The site on this SRCR domain-containing protein consists largely of loops rich in carboxylates and exposed backbone. Water solvates such groups well, so a binder must repay the cost of displacing it. The binder here is a helical minibinder of 75 residues.

Target sequence: MEEGIIRLMNGSGPHEGRVEVFHDRHWGTVCDDGWDKKDGDVVCRMLGFRGIEEIYRMAAFGQGKGRIWMDDVACKGTEDSLLQCSFSSWGKTNCGHAEDAGVKCLRQ

Starting binder sequence: SKEKKFFKEFKKYRKKFIKEAKKLIKNGDIKAAEKAKIYYKKAMRLLRQNPKYAKLADPLISLYRKVIRKERALQ

Here is the predicted structure of the unmutated complex.
């Protein structure tokens, strides 16, 4: 599994779910502090979708497990990868998984 | 009532958040960044406890993103 790959978990299909990122050999989640459509648009384009339909906060797609890898994500919206966006240090957060971020992407 | 208590506390922390955010964004007062984050998180905690008012979060999140970006630009 390659560093920085994104997946969407616990959605009704591949276009939606809790955002998880592979870092330091583990899947982890993203805290919803500051989470908005610019961030979701980057995620959705990374996954090959046209862009963001809706962002989700407060573990709308359920709570993840393990680490919360990213917090205070503040994408401009033009980045090619979520990892190129401004965010806190890896794993630095005071969030719990009740604050896991999600997206619903525009299909094709 | 519980709703009146919620709105009183939410408005208090929203006001404090906006005040500290303006100090940082307009004046470059880096010391205000930590206070802004504290007040933001207190306001957001109240919204998490009262999910029917979740839409009140949107303006706070927009301003919070500016706070985070400004803080990082000053460091």
């Amino acid at each position: 599994m390659e560093e920085g790959i994104i997946r969407l978990m616990n959605g009704s299909g591949p276009h939606e779910g809790r955002v998880e990122v592979f870092h330091d050999r583990h899947w982890g989640t993203v805290c919803d502090d500051g989470w908005d459509k610019k961030d979701g648009d980057v995620v959705c384009r990374m996954l090959g979708f046209r862009g963001i339909e809706e962002i989700y906060r407060m573990a709308a797609f359920g709570q993840g497990k393990g680490r919360i890898w990213m917090d205070d994500v503040a994408c401009k919206g033009t980045e090619d990868s979520l990892l190129q966006c401004s965010f806190s240090s890896w794993g630095k957060t005071n969030c719990g998984h009740a604050e896991d971020a999600g997206v619903k992407c525009l299909r094709q | 009532s519980k709703e009146k208590k919620f709105f009183k506390e939410f408005k208090k922390y929203r006001k404090k958040f906006i005040k500290e955010a303006k100090k940082l964004i307009k004046n470059g007062d880096i010391k205000a960044a930590e206070k802004a984050k504290i007040y933001y998180k207190k306001a957001m905690r109240l919204l998490r406890q009262n999910p029917k008012y979740a839409k009140l979060a949107d303006p706070l999140i927009s301003l919070y993103r500016k706070v985070i970006r400004k803080e990082r630009a000053l460091q």

All structures and binding outcomes are computed, and none comes from an assay. Residues belong to the binder unless assigned to the target.

## Candidate 1: R65K/R69H/R72K

In this binder, R65K/R69H/R72K is predicted to reduce binding greatly. The original helix 3 arginines hydrogen-bond to target backbone: R65 at G34, V73 and C75, R69 at A74, and R72 at D72, S86 and F87. Lysine and histidine may not reproduce guanidinium's spread of donors, though the variant has no reliable pose to show this.

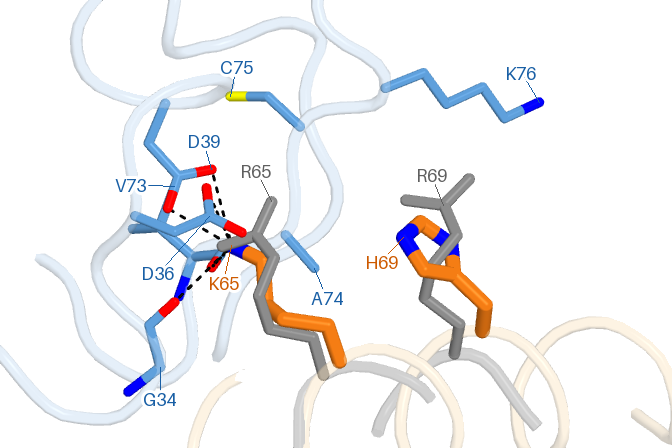
R65K and R69H near target G34, D36, A74 and K76, with old side chains gray, new ones orange and target residues blue. Here and below, any dashes link polar atoms that lie close in one sampled model; the text follows the consensus of the predictions, so the two can differ.

## Candidate 2: R48D/I61F

The R48D/I61F variant's affinity is estimated to be far lower than that of the running best, the starting design. R48, on helix 2, forms salt bridges with target D32, D33 and E99, which would likely repel aspartate. Phenylalanine may also crowd target G34 and R57, against which I61 rests.

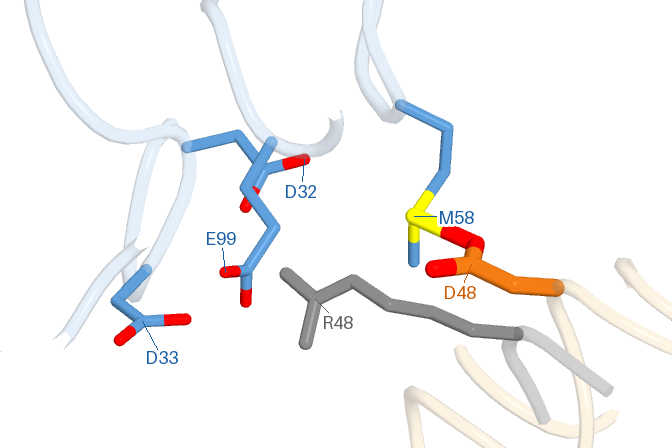
R48D beside target D32, D33, M58 and E99.

## Candidate 3: K41R/D58Y

The computed effect of K41R/D58Y on binding is unfavorable. K41 pairs with target D33 and hydrogen-bonds to target N94, while D58 pairs with target R57. Arginine keeps the charge in a different shape and tyrosine removes a charge, so either could be responsible.

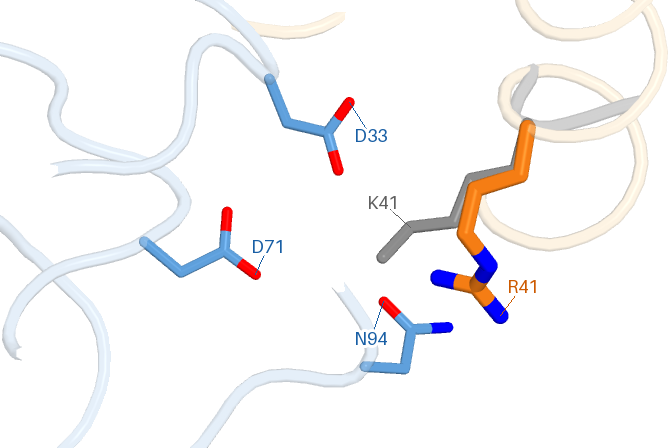
K41R overlaid on the earlier pose, near target D33, D71 and N94.

## Candidate 4: I61V/R72M

The I61V/R72M variant is expected to bind less strongly. Valine offers less surface to target G34 and R57, and methionine cannot donate the hydrogen bonds that R72 makes to target D72, S86 and F87. Both losses may contribute.

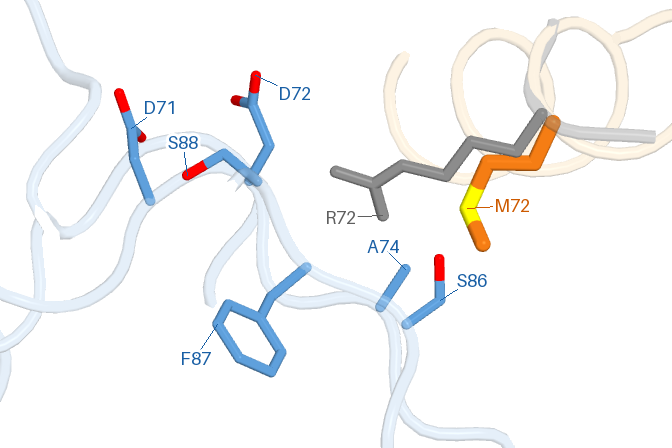
R72M overlaid on the earlier pose, near target D72, S86 and F87.

## Candidate 5: R65K

Following R65K, the binder is predicted to hold the target less tightly. R65 combines its backbone hydrogen bonds with salt bridges to target D36 and D39. Because lysine preserves the charge, this lone mutation suggests that arginine's reach and planar array of donors matter too.

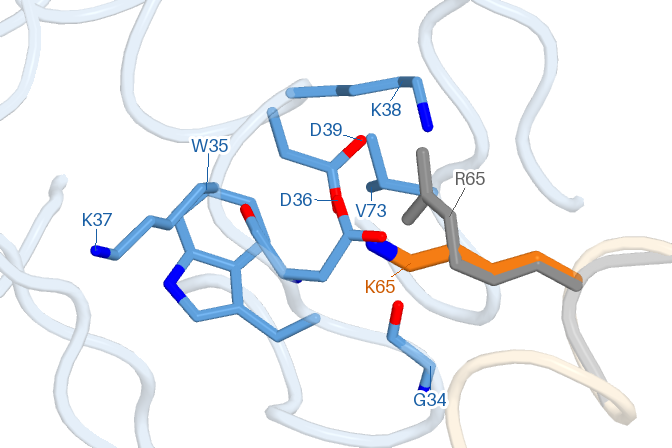
R65K overlaid on the earlier pose, near target G34, D36 and D39.

## Candidate 6: R48S/I68H

In this binder, R48S/I68H reduces modelled binding. Serine is neutral and probably too short to reach the target carboxylates around R48. Histidine places a polar ring where I68 lies against target D72, possibly disturbing that fit.

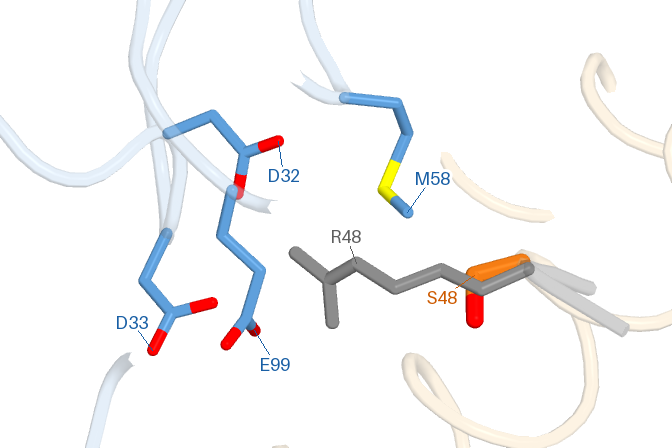
R48S beside target D32, D33, M58 and E99.

## Candidate 7: R48K/R72E

The R48K/R72E variant's affinity is estimated to be lower than that of the running best. Lysine retains a positive charge for target D32, D33 and E99, with altered geometry. Glutamate removes the donors of R72 and may be repelled by target D72. The two effects cannot be separated here.

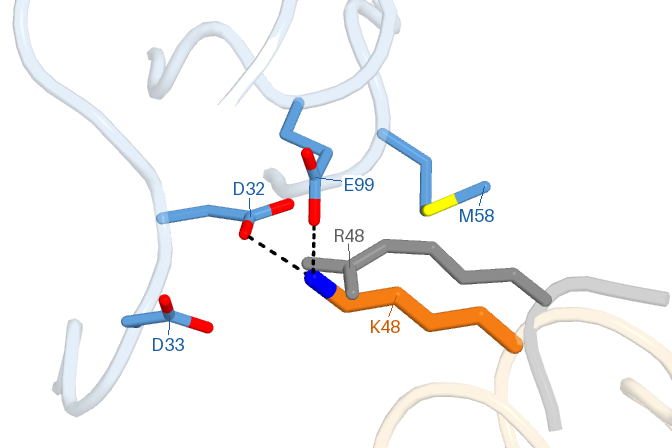
R48K beside target D32, D33, M58 and E99.

## Candidate 8: R48W/R65H/R72H

The predicted effect of R48W/R65H/R72H on binding is unfavorable. Arginines that engage the target's carboxylates and loop backbone give way to rigid, largely uncharged rings, which probably suit those partners less well.

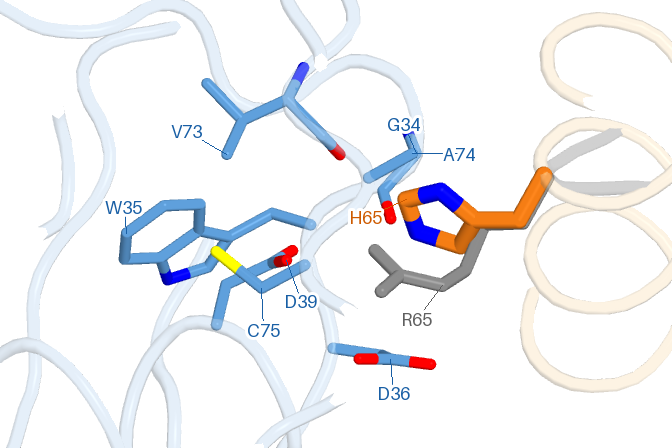
R65H overlaid on the earlier pose, near target G34, D36, D39 and C75.

## Candidate 9: R48V/Y64F

The R48V/Y64F variant is expected to bind less strongly. Valine cannot form the salt bridges of R48. Phenylalanine keeps the ring that Y64 sets against target D33, G34 and D72, but lacks the hydroxyl for hydrogen bonding to that last residue. Either loss could account for the result.

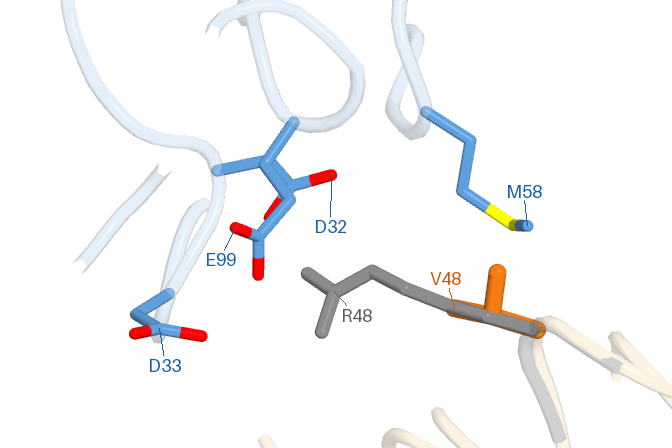
R48V overlaid on the earlier pose, near target D32, D33 and E99.

## Candidate 10: E34K/R69E

Following E34K/R69E, the binder is predicted to hold the target more tightly. R69 bonds to the backbone of target A74 but sits beside the like charge of target K76. E69 instead pairs with target K38, although it lies near target D36, and K41 loses its hydrogen bond to target N94.

Position 34 has no lasting contact before or after, but lysine could favor an acidic surface from a distance. Better charge matching at either position is plausible, and both mutations enter the running best.

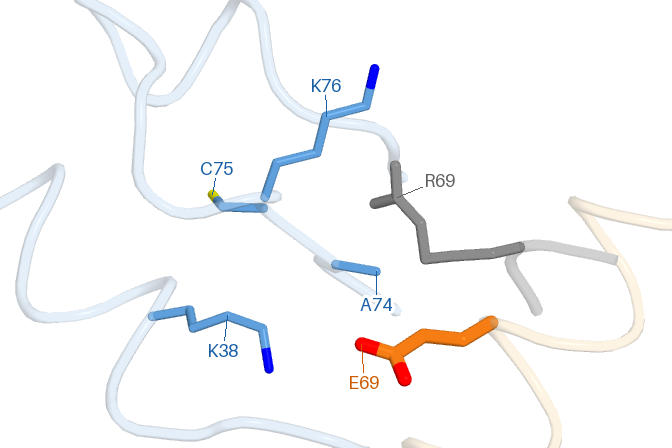
R69E beside target K38, A74, C75 and K76.

## Candidate 11: Y64F/R65Q

In this binder, Y64F/R65Q sharply reduces predicted binding. Phenylalanine cannot keep the hydrogen bond to target D72, and neutral glutamine cannot form salt bridges with target D36 and D39. Neighboring polar anchors are probably weakened together.

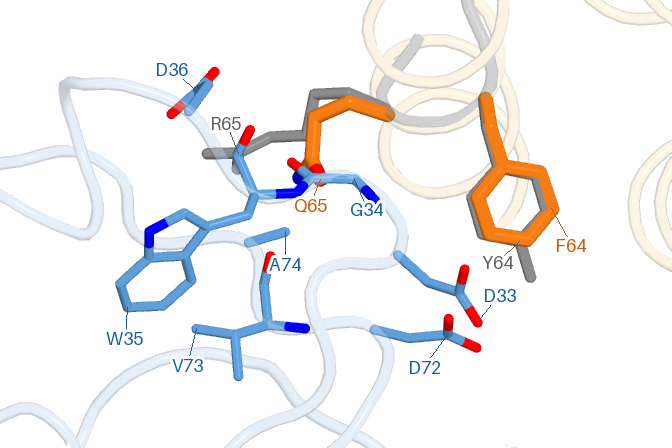
R65Q and Y64F overlaid on the earlier pose, near target D33, D36 and D72.

## Candidate 12: D58I/S62A

The D58I/S62A variant's affinity is estimated to be far below that of the running best. D58 forms a salt bridge with target R57, which S62 only grazes. Nonpolar replacements would presumably leave that arginine without its countercharge.

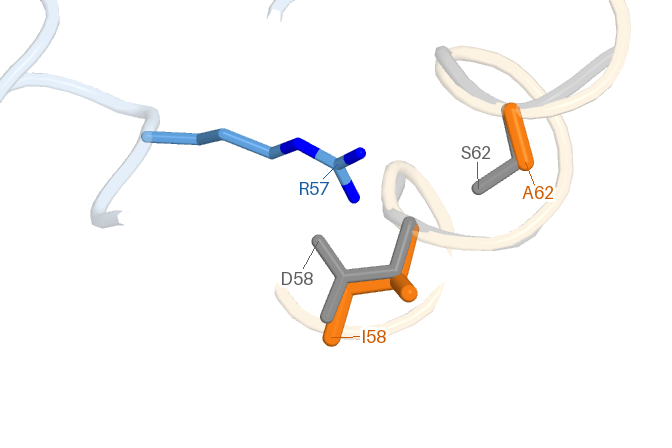
D58I and S62A overlaid on the earlier pose, near target R57.

## Candidate 13: D58Y/Y64L

The computed effect of D58Y/Y64L on binding is strongly unfavorable. Target R57 again loses its acidic partner, while leucine lacks the flat ring and hydroxyl with which Y64 meets target D33 and D72. Hydrophobic surface seems a poor substitute for these polar contacts.

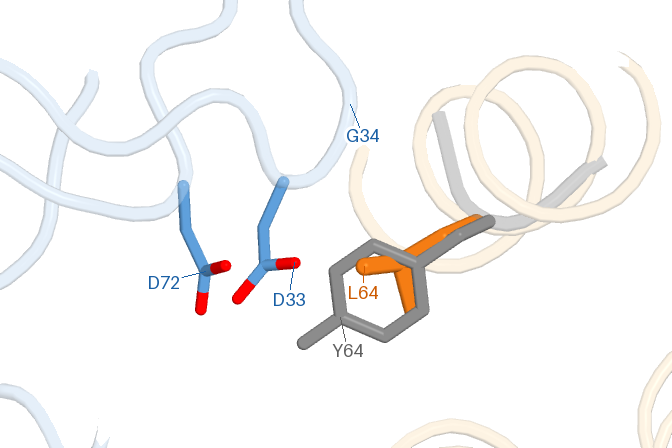
Y64L overlaid on the earlier pose, near target D33, G34 and D72.

## Candidate 14: E71Y

The E71Y variant is expected to bind much more strongly, and becomes the running best. Neither residue at this helix 3 position touches the target consistently, so direct contacts do not explain the gain. Elsewhere, binder K37 acquires a salt bridge with target D71. Removing a negative charge may ease the approach to the acidic loops.

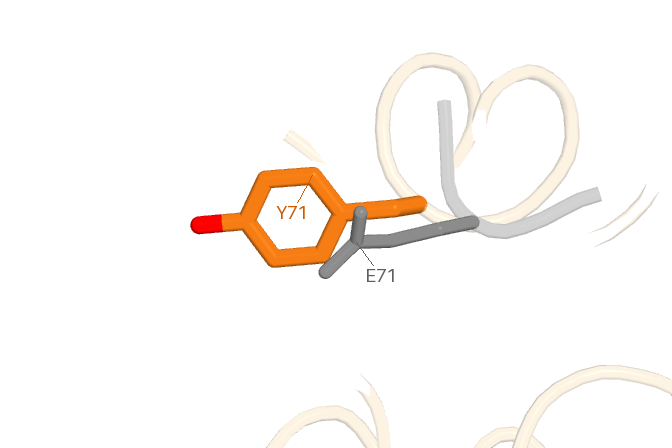
E71Y, with no target residue close enough to draw.

## Candidate 15: M44L/R48L/Y64H

Following M44L/R48L/Y64H, the binder is predicted to hold the target far less tightly. In the running best, M44 brushes target M58, and R48 lies against target M58, A98 and E99, now without salt bridges. Leucine at 48 loses reach and charge, and histidine may fall short of target D72, the hydrogen-bond partner of Y64.

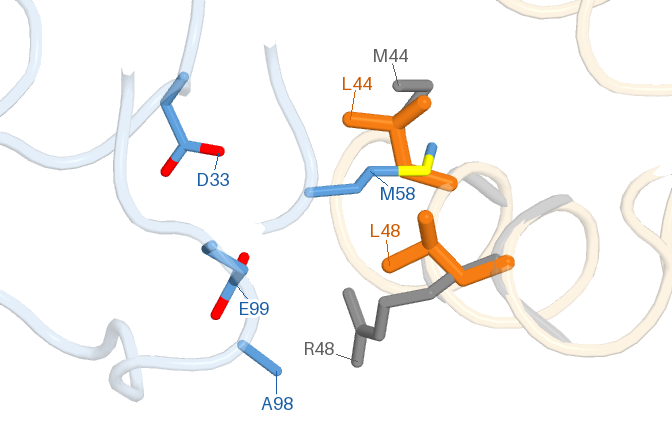
R48L and M44L overlaid on the earlier pose, near target M58, A98 and E99.

## Candidate 16: K41A/I61D

In this binder, K41A/I61D greatly reduces modelled binding. K41 now forms salt bridges with target D33 and E99, which alanine cannot do. Aspartate at 61 might pair with target R57, but burying its charge against target G34 is probably costly.

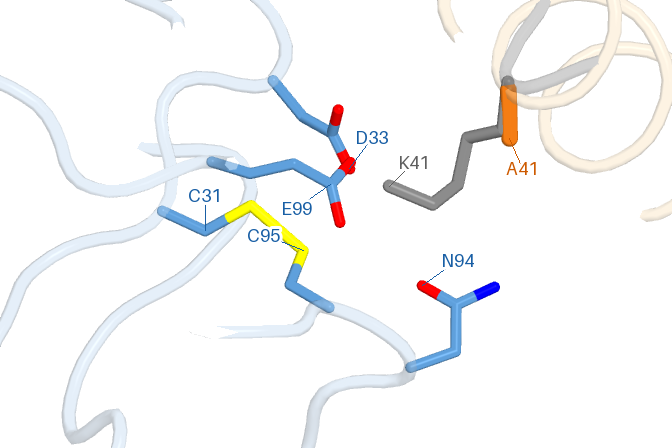
K41A overlaid on the earlier pose, near target D33, N94 and E99.

## Candidate 17: K41N/R65M/E69D

The K41N/R65M/E69D variant's affinity is estimated to be far lower than that of the running best. Neutral side chains replace the cations serving target D33, E99, D36 and D39. This seems a likelier cause than shortening E69, which by now only skims target K38 and A74, though the mutations are not tested apart.

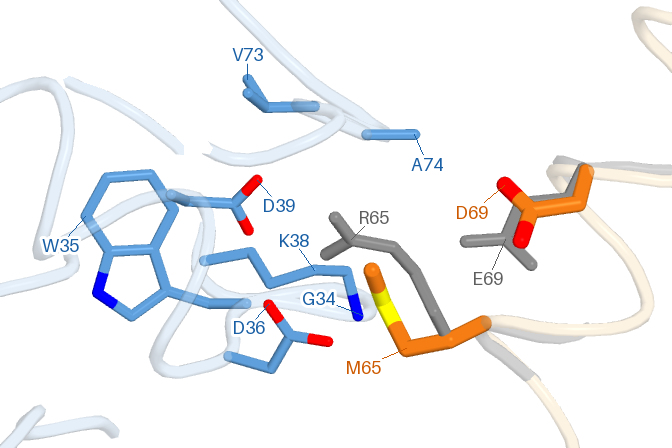
R65M and E69D overlaid on the earlier pose, near target D36, K38 and D39.

## Candidate 18: I25F/A54Y/I61T

The predicted effect of I25F/A54Y/I61T on binding is favorable, and all three mutations are kept. Y54 reaches target M58, whereas alanine has no stable contact. T61 preserves isoleucine's packing against target G34 and R57, and position 25, on helix 1, stays out of the interface.

M44 also settles against target M58, and R65 against target D36. Aromatic rings pack well with methionine, so fuller coverage of target M58 is a plausible explanation, but no single mutation can be credited.

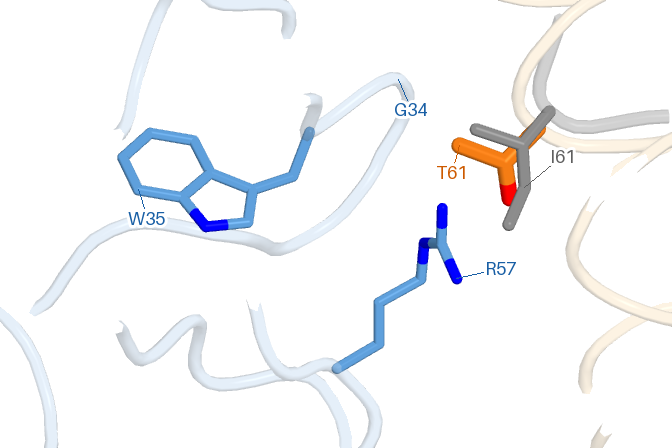
I61T beside target G34, W35 and R57.

## What the site favors

The overall best design carries I25F/E34K/A54Y/I61T/R69E/E71Y. It has a confidently modelled interface and is predicted to bind far better than the start.

Final binder sequence: SKEKKFFKEFKKYRKKFIKEAKKLFKNGDIKAAKKAKIYYKKAMRLLRQNPKYYKLADPLTSLYRKVIEKYRALQ

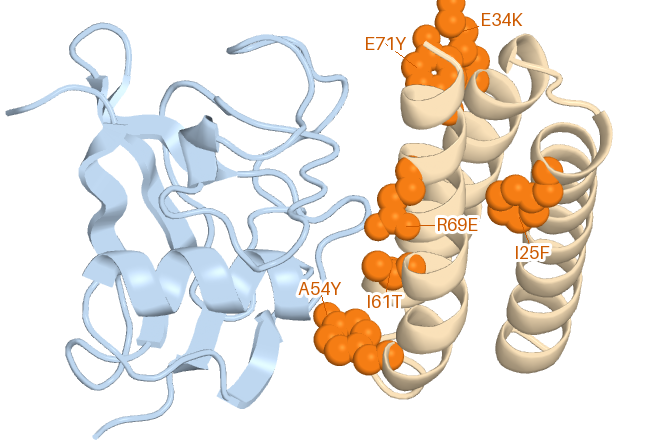
The final complex, with the target pale blue, the binder pale orange and side chains that differ from the start as orange spheres.

The predictions favor cations and hydrogen-bond donors along helices 2 and 3. The clearest case is R65, which engages target backbone together with target D36 and D39, and where even lysine falls short. R72 bonds to target D72 and S86, Y64 offers a ring and hydroxyl to target D72, and K37 and K41 pair with the carboxylates around target D33.

The target's basic and nonpolar spots favor other side chains: an acid at 58 for target R57, a compact, branched neutral residue at 61 beside target G34, and packing from M44, R48 and Y54 around target M58. Peripheral positions also count, with tyrosine preferred to glutamate at 71, and K34 with E69 favored as a pair.

The predictions argue against shortening or neutralizing the arginines at 48, 65 and 72, placing acids at 48, 61 or 72, and removing the polar groups of K41, D58 or Y64. Apart from R65K, these warnings rest on combined mutations, and none of the weaker variants yields a reliable pose, so their chemical explanations remain inferences.